# Mutating a nanobody against a nonstructural protein

The surface this nanobody covered on its target, a nonstructural protein, was built around a strand rich in hydrophobic side chains. Neighbouring strands, one face of a helix and the C-terminal loop completed the site, adding acidic, basic and polar groups.

Target sequence (possibly one domain of the protein): MIYFIYAIYDRISGTYTEPHLEYNDGCAQRWFESILNGSKFRHSDFDLIQLGEYNVNTGALVPLKQKEVIMVGADNG

Starting nanobody: EVQLVESGGGLVRAGGSLRLSCAASLRTFRFSRYPAGWFRQDPGKEREFVAAIARNGVYTSYPDSVKGRFTISKDNARNAVYLQMNNLKPEDTAVYYCAVFKWDPERDKPEWYWGQGTQVTVSS

Predicted starting complex, target first:
């Protein structure tokens, strides 16, 4: 079984959150929204990034050749 | 390099509707790989965010100024992105840009990549 590795990119600091495993993009998007809604920062400062894969059967951790953007943060203004 | 081409703009009376379409010139480009969005710009001002849609086509976002009136969608089978604009107002008059949000290897961060734009004019 493959989990995907996601992180939130902060455009202001240029840094990523600690990685977070999710089953698919939909689960990652729900997590992303929950983190942003709990913060005081502008949502548009952040992006949801996919970094790689994790195989729960083998323990293999495989980075993507290139990071992929899943979702842009957007303010509900 | 991919080129995004918008279509469907034009002149419409207030209260009317328009549907904008966005296509890619490059045959190998797939909208299914990227988040997409629509922006608009008045002369002399910065581009304003209008709509965004996640890579999987499910999660969308809008500013309050267009929420409930505009709908972004993507059709992966047709490899296209759309903006349905309803109940248009004179203040919606602008050049509308399709965009994709993708990794820029030179800058090592995600960036918006813009289309050429299409004019939308809403008369009172």
């Amino acid at each position: 079984m493959i989990y995907f590795i996601y992180a939130i990119y902060d455009r202001i600091s240029g840094t990523y959150t600690e990685p977070h495993l999710e089953y698919n993009d939909g689960c990652a998007q729900r997590w992303f929204e929950s983190i942003l809604n709990g913060s005081k920062f502008r949502h548009s400062d952040f992006d949801l990034i996919q970094l790689g894969e994790y195989n729960v059967n083998t323990g293999a951790l495989v980075p993507l050749k290139q990071k992929e953007v899943i979702m842009v943060g957007a303010d509900n203004g | 390099e991919v080129q995004l081409v918008e279509s469907g703009g034009g002149l419409v009376r207030a209260g009317g509707s328009l549907r904008l379409s966005c296509a890619a010139s490059l045959r190998t480009f797939r909208f299914s790989r990227y988040p997409a969005g629509w922006f608009r710009q008045d002369p002399g001002k910065e581009r304003e965010f209008v709509a965004a849609i996640a890579r999987n086509g499910v999660y969308t976002s809008y500013p309050d100024s267009v929420k409930g009136r505009f709908t972004i969608s993507k059709d992966n089978a047709r490899n296209a992105v759309y903006l349905q604009m309803n109940n248009l107002k004179p203040e919606d008059t602008a050049v509308y840009y399709c965009a994709v949000f993708k990794w820029d290897p030179e800058r090592d961060k995600p960036e918006w990549y813009w289309g050429q734009g299409t004019q939308v004019t809403v008369s009172s």

None of these binders was made or tested, and all structures and binding effects are computed predictions. Numbering is sequential along each chain and does not follow an antibody scheme. Every mutation was in the nanobody, and each round was built on and compared with the template, meaning the best design up to that point.

## Round 1: Tyr34Val and Ser61Met

Tyr34 in CDR1 had no steady contact with the target, and Ser61 in CDR2 only grazed the target's Ala74. In our computational screen, the pair was predicted to strengthen binding, and it became the template.

Met61 lay against target Met71 and Ala74, while Val34 brushed Val69. The nanobody's Pro35 also reached target Met71, though its Asn56 lost a hydrogen bond to Gln29. A flexible, nonpolar methionine plausibly covered this patch better than serine, but the two mutations shared the credit.

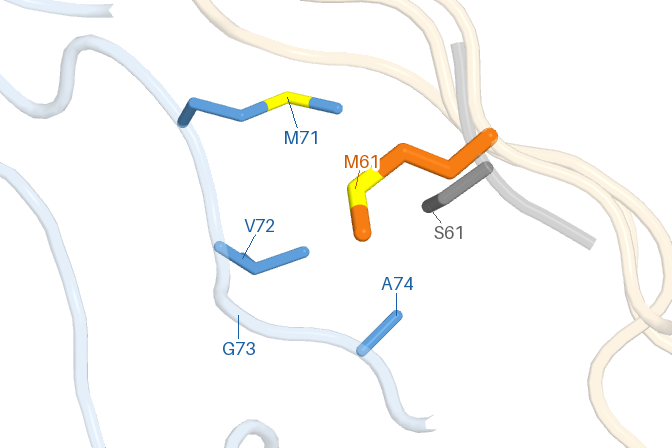
Ser61Met beside target Met71, Val72, Gly73 and Ala74, with the old side chain in gray, the new one in orange and target residues in blue. Throughout, dashed lines are the polar contacts of just the one model drawn; only those that persist from model to model count as bonds in the text.

## Round 2: Val34Ile and Arg55Leu

Val34 had just its light contact with target Val69. Arg55 in CDR2 formed salt bridges with target Asp25 and Glu68, hydrogen-bonded to Gln50, and rested against Ile70, with which it shared a backbone hydrogen bond. These mutations were predicted to weaken binding severely, so the template stayed.

The variant could not be placed reliably on the target. Leucine cannot pair with carboxylates, which made it the likelier culprit, although Ile34 may have contributed.

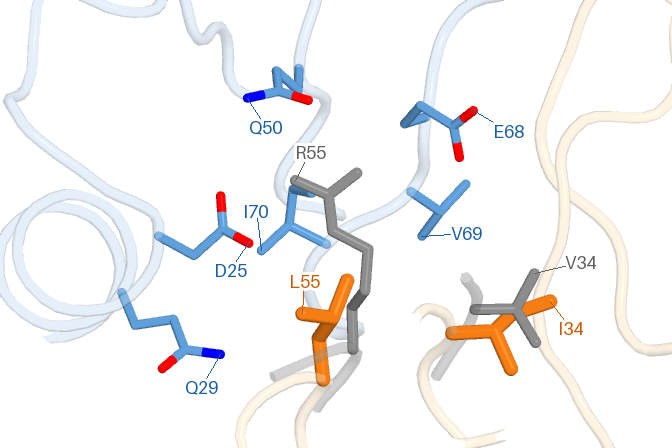
Arg55Leu and Val34Ile, with target Asp25, Gln50, Glu68, Val69 and Ile70.

## Round 3: Arg55Gln and Phe101Gly

Arg55 bridged the target's Asp25 and Glu68, and Phe101 in CDR3 sat against its Arg11, Asp47, Val69 and Val72. Of the two designs, the better predicted binder was the template, by a wide margin.

No trustworthy binding mode emerged. Glutamine can hydrogen-bond but has no charge, and glycine would leave the target's valines less covered. Either loss could have been responsible.

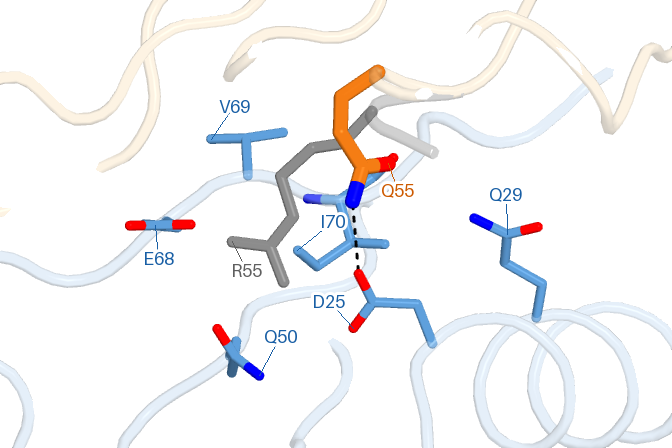
Arg55Gln near target Asp25, Gln50, Glu68 and Ile70.

## Round 4: Arg55Val and Glu111Asp

This round exchanged the salt-bridging Arg55 and shortened Glu111, a CDR3 residue with no stable target contact. The predicted outcome for engagement of the target was a large loss, and both mutations were dropped.

The position of the nanobody was again uncertain. Short, uncharged valine seemed a more probable cause than the conservative change at 111.

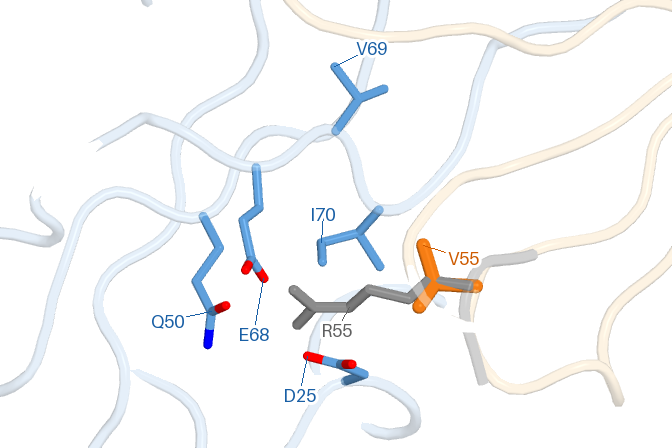
Arg55Val with target Asp25, Gln50, Glu68 and Ile70.

## Round 5: Arg55Ile

Here Arg55, which lay along target Ile70 between Asp25 and Glu68, was mutated alone. Our model suggested that isoleucine greatly hindered recognition of the target, and the template was kept.

The model found no dependable pose, and this time one mutation accounted for it. A hydrophobic side chain might suit Ile70, but apparently could not make up for leaving the acids without a partner.

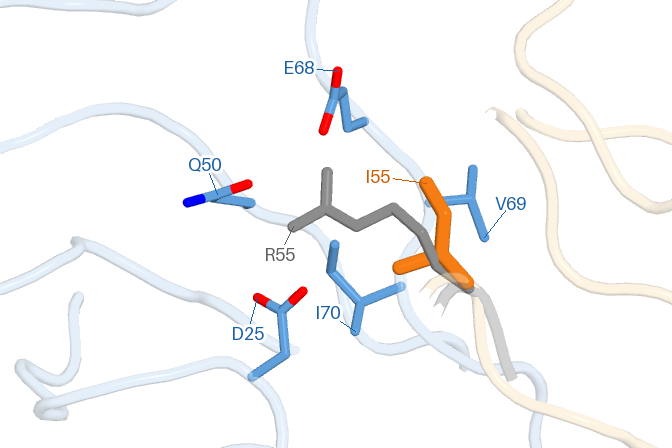
Arg55Ile beside target Asp25, Gln50, Glu68 and Ile70.

## Round 6: Arg55Tyr

Tyrosine replaced the arginine that contacted target Asp25, Gln50, Glu68 and Ile70. In the screen, Arg55Tyr was predicted to weaken binding sharply and was discarded.

There was no reliable complex to inspect. Tyrosine offers length and a hydrogen-bond donor, so the result suggested that these were insufficient without a positive charge.

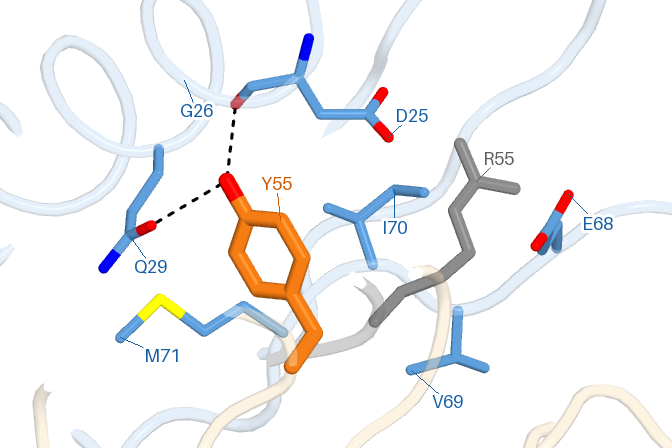
Arg55Tyr among target Asp25, Gln29, Glu68, Ile70 and Met71.

## Round 7: Lys109Arg

Lys109 in CDR3 leaned on the target's Tyr9. Lys109Arg strengthened predicted binding and joined the template.

Arg109 kept Tyr9 and also touched target Arg11, while the nanobody's Pro110 lost Tyr9 and gained Ile49. The flat guanidinium group may have provided a broader packing surface. It also brought like charges together, however, so the contacts only partly explained the gain.

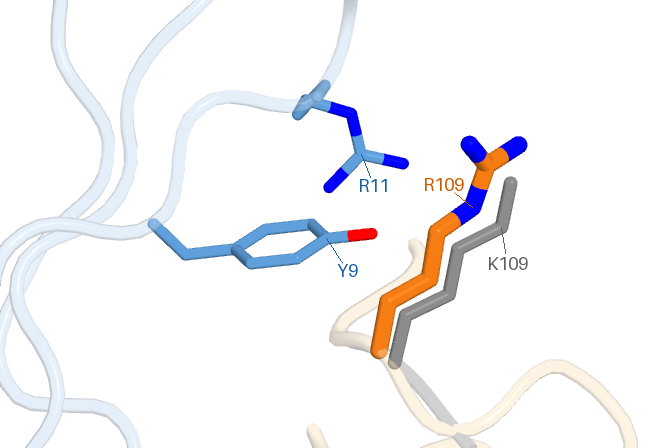
Lys109Arg next to target Tyr9 and Arg11.

## Round 8: Arg33Gly and Pro110Tyr

Arg33 in CDR1 formed a salt bridge with target Glu68. Pro110 nestled against target Asp47, Ile49 and Val69, and its backbone hydrogen-bonded to Arg11. Between template and variant, the model strongly preferred the template as a binder.

The variant had no well-defined placement. Glycine removed a charged partner for Glu68, and tyrosine put a bulky ring where a compact one had fitted, possibly also loosening CDR3. The effects could not be separated.

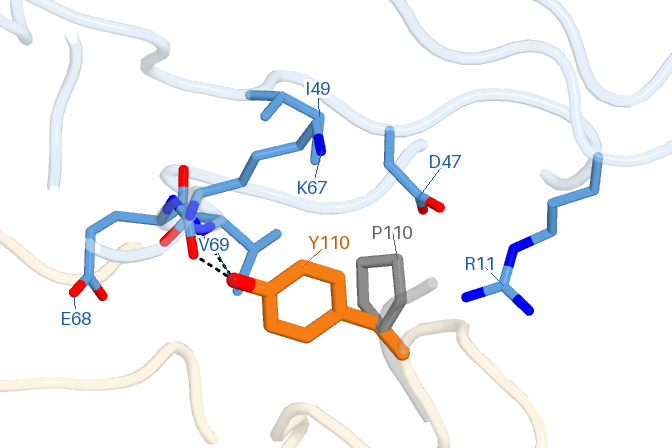
Pro110Tyr with target Arg11, Asp47, Ile49 and Val69.

## Round 9: Arg55Phe

Arg55, still paired with the target's Asp25 and Glu68, became phenylalanine. The computed outcome was a major loss of engagement, leaving the template unchanged.

The pose was too uncertain to read contacts from. A nonpolar ring presumably had little to offer the acids or the amide of target Gln50.

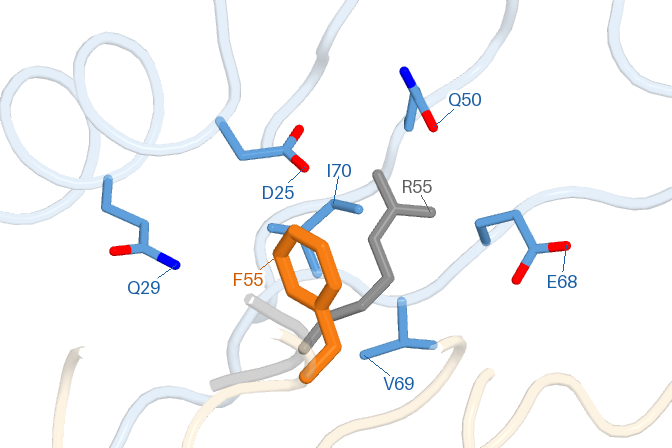
Arg55Phe near target Asp25, Gln50, Glu68 and Ile70.

## Round 10: Val34Tyr and Met61Ser

These mutations reversed round 1, removing Val34 from the edge of target Val69 and Met61 from Met71 and Ala74. Our model suggested that the reversal badly hindered recognition, and it was rejected.

Tyr34 made no lasting contact, and Ser61 only skimmed target Ala74 and Asn76. The nanobody's Asn56 regained its hydrogen bond to target Gln29, but Pro35 lost target Met71 and Trp103 lost target Ile49. Reduced hydrophobic packing was a likely cause, though neither position was isolated.

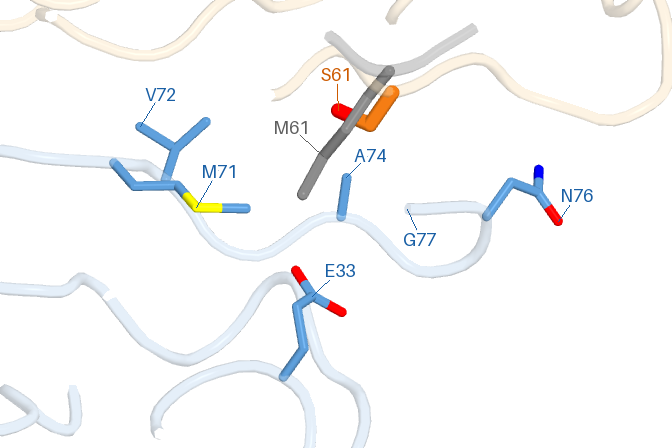
Met61Ser beside target Met71, Val72, Ala74 and Asn76.

## Round 11: Tyr59Ala and Arg109His

Tyr59 in CDR2 covered target Gln29, Glu33 and Met71 and hydrogen-bonded to Glu33. Arg109 touched target Tyr9 and Arg11. In the screen, this combination was predicted to weaken binding, so it was set aside.

Ala59 reached only Gln29, and His109 only Tyr9. Target Arg11 also lost its hydrogen bond to the nanobody's Pro110 and a salt bridge with its Glu111. Both smaller side chains gave up contacts, and either could have mattered.

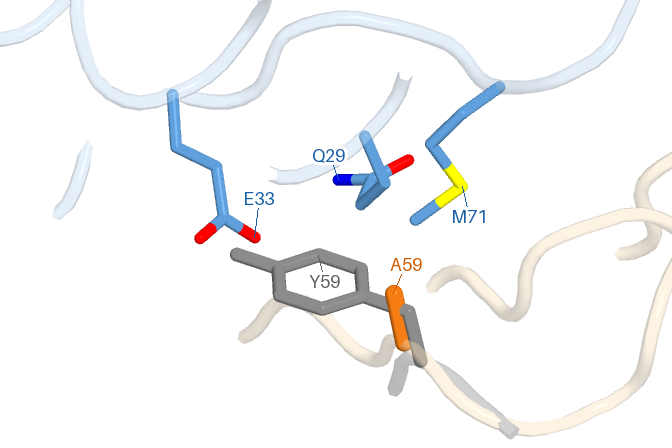
Tyr59Ala with target Gln29, Glu33 and Met71.

## Round 12: Tyr59His and Phe101Lys

Tyr59 faced the target helix at Gln29 and Glu33, while Phe101 lay on target Asp47, Val69 and Val72. The double mutation greatly strengthened predicted binding and became the template.

His59 hydrogen-bonded to both Gln29 and Glu33, though it no longer reached Met71. Lys101 preserved the phenylalanine's packing and added a salt bridge with Asp47. Meanwhile, the nanobody's Arg109 lost contact with target Arg11. Lysine probably suited this mixed patch because its hydrocarbon stem could cover the valines while its amine met the acid. Still, histidine's share of the gain was unknown.

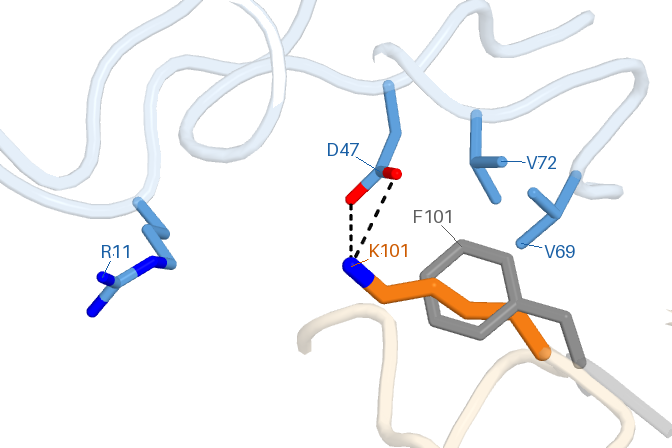
Phe101Lys with target Arg11, Asp47, Val69 and Val72.

## Round 13: Pro105Glu

Pro105 in CDR3 had no persistent contact with the target. Of the template and the Pro105Glu variant, neither was clearly the better predicted binder, so proline stayed.

Glu105 gained a hydrogen bond to target Gln66. Such a bond at the rim of an interface competes with water, which may explain why it counted for little.

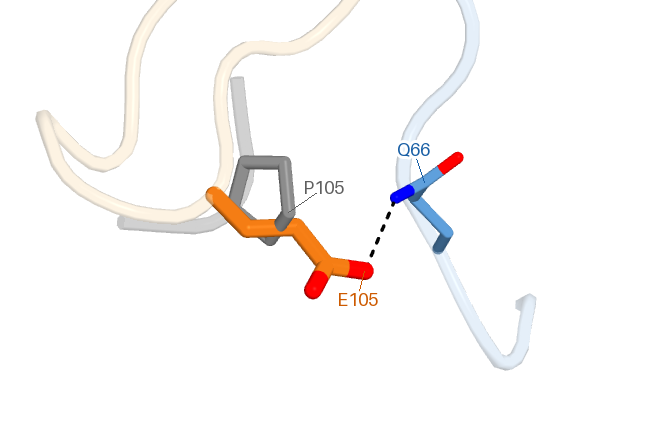
Pro105Glu beside target Gln66.

## Round 14: Trp112Tyr

Trp112 in CDR3 rested on the target's Val72. The predicted outcome of Trp112Tyr for engagement was essentially no change, and the template was retained.

Tyr112 only grazed Val72, and the nanobody's Lys101 lost contact with target Val69. The full tryptophan ring therefore seemed dispensable, at least with another aromatic in its place.

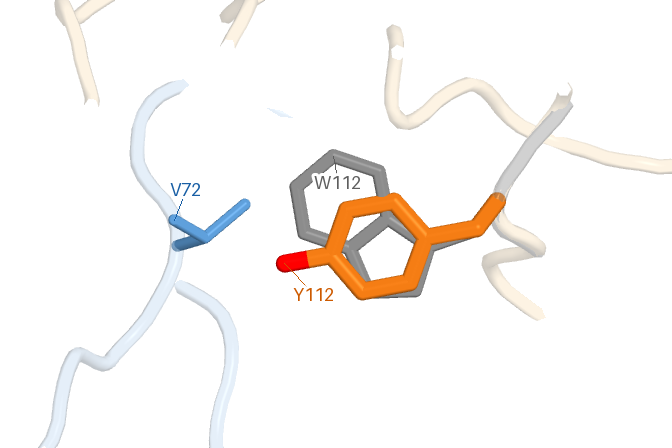
Trp112Tyr next to target Val72.

## Round 15: Arg55Tyr

The mutation from round 6 was tried on the current template, where Arg55 still bridged target Asp25 and Glu68. Our model suggested that it strongly hindered recognition, so arginine remained.

This time the contacts could be read. Tyr55 hydrogen-bonded to Asp25 and kept the packing and backbone bond with Ile70, but the salt bridges and the Gln50 bond were gone. That pointed to the guanidinium group as the important feature.

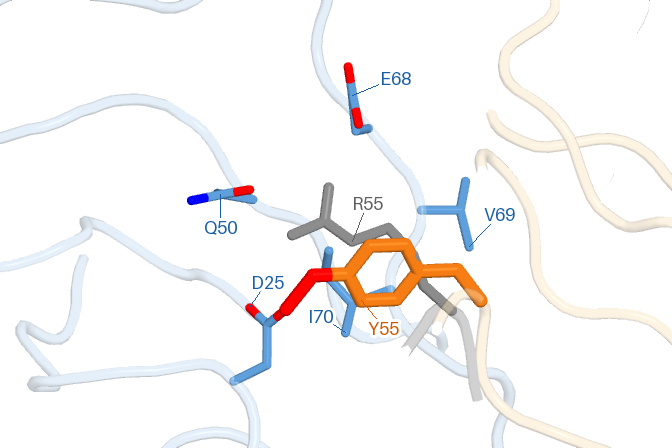
Arg55Tyr with target Asp25, Gln50, Glu68 and Ile70.

## Round 16: Arg55His

Histidine took the place of Arg55 among target Asp25, Gln50, Glu68 and Ile70. The screen predicted much weaker binding, and the mutation was not kept.

His55 hydrogen-bonded to Asp25 and the Ile70 backbone but missed Glu68 and Gln50. Shorter and mostly neutral, histidine apparently could not span the acids as arginine did.

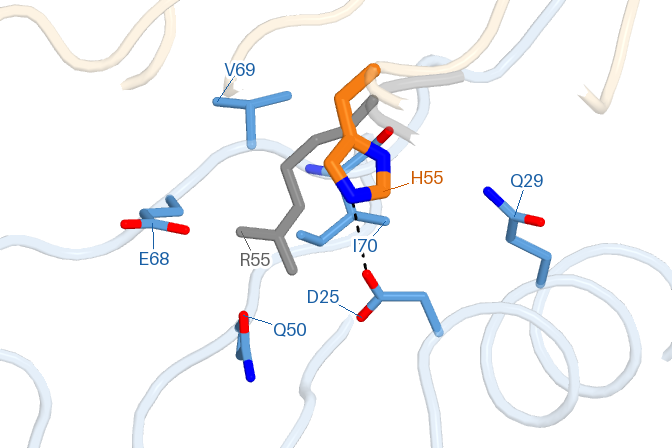
His55 from the Arg55His mutation, near target Asp25, Gln50, Glu68 and Ile70.

## Round 17: Met61Ser and Trp103Tyr

Met61 now stretched along the target from Met71 to Ala74, and Trp103 in CDR3 covered target Ile49, Gln66 and Lys67. The pair left predicted binding about the same, so the template stood.

Ser61 kept only a faint contact with Ala74, and Tyr103 lost Ile49. The nanobody's His59 traded target Gln29 for packing on Glu33 and Met71, and its Pro35 gained target Val72, perhaps compensating. This cautioned against crediting Met61 alone for rounds 1 and 10.

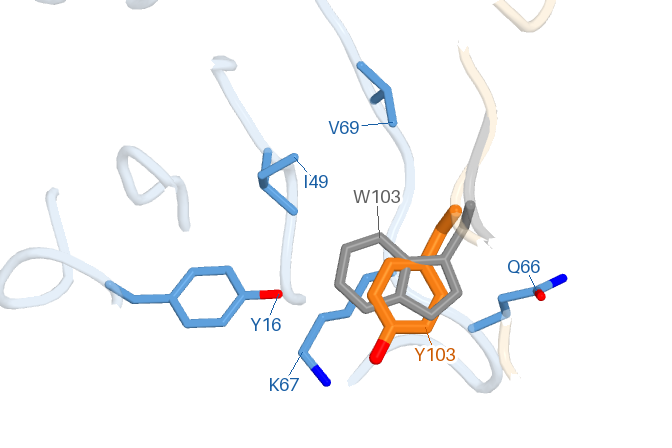
Trp103Tyr with target Ile49, Gln66 and Lys67.

## The best design

The best design came from round 12 and carried Tyr34Val, Tyr59His, Ser61Met, Phe101Lys and Lys109Arg. It was predicted to bind far better than the starting nanobody, with a confidently modelled interface.

Final nanobody: EVQLVESGGGLVRAGGSLRLSCAASLRTFRFSRVPAGWFRQDPGKEREFVAAIARNGVHTMYPDSVKGRFTISKDNARNAVYLQMNNLKPEDTAVYYCAVKKWDPERDRPEWYWGQGTQVTVSS

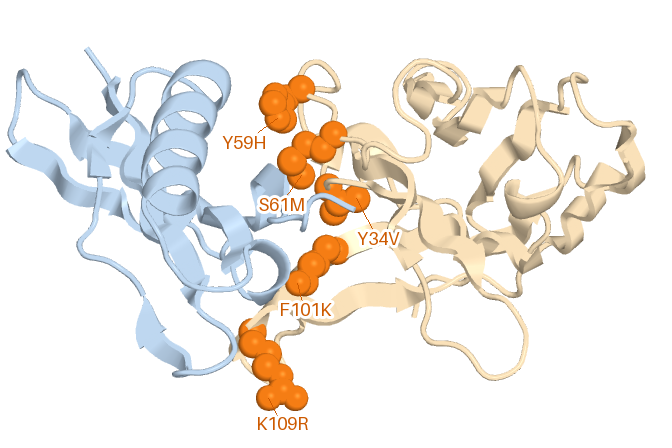
The whole final complex, with the target in pale blue, the nanobody in pale orange and side chains that differ from the start as orange spheres.

## What this target wants

Above all, the predictions favored arginine at nanobody position 55, pairing with target Asp25 and Glu68 while its backbone bonded to Ile70. Arg33 also served Glu68, although it was never mutated alone.

They also favored matching the target's other polar groups, with a long cationic side chain at 101 for Asp47 and the nearby valines, and a hydrogen-bonding ring at 59 for Gln29 and Glu33. Those choices were supported only together. Arginine was preferred over lysine at 109, beside target Tyr9.

Nanobody Pro35, Met61 and Pro110 supplied nonpolar cover along the target's central strand. Val34 with Met61 was favored over tyrosine with serine, though methionine was not essential in every setting. Positions 105 and 112 tolerated the changes tried, as did 103 alongside Ser61.

The main thing to avoid, by these predictions, was an aliphatic, aromatic or neutral polar replacement for Arg55. The pairs that put glycine at 33 with tyrosine at 110, or alanine at 59 with histidine at 109, were also disfavored.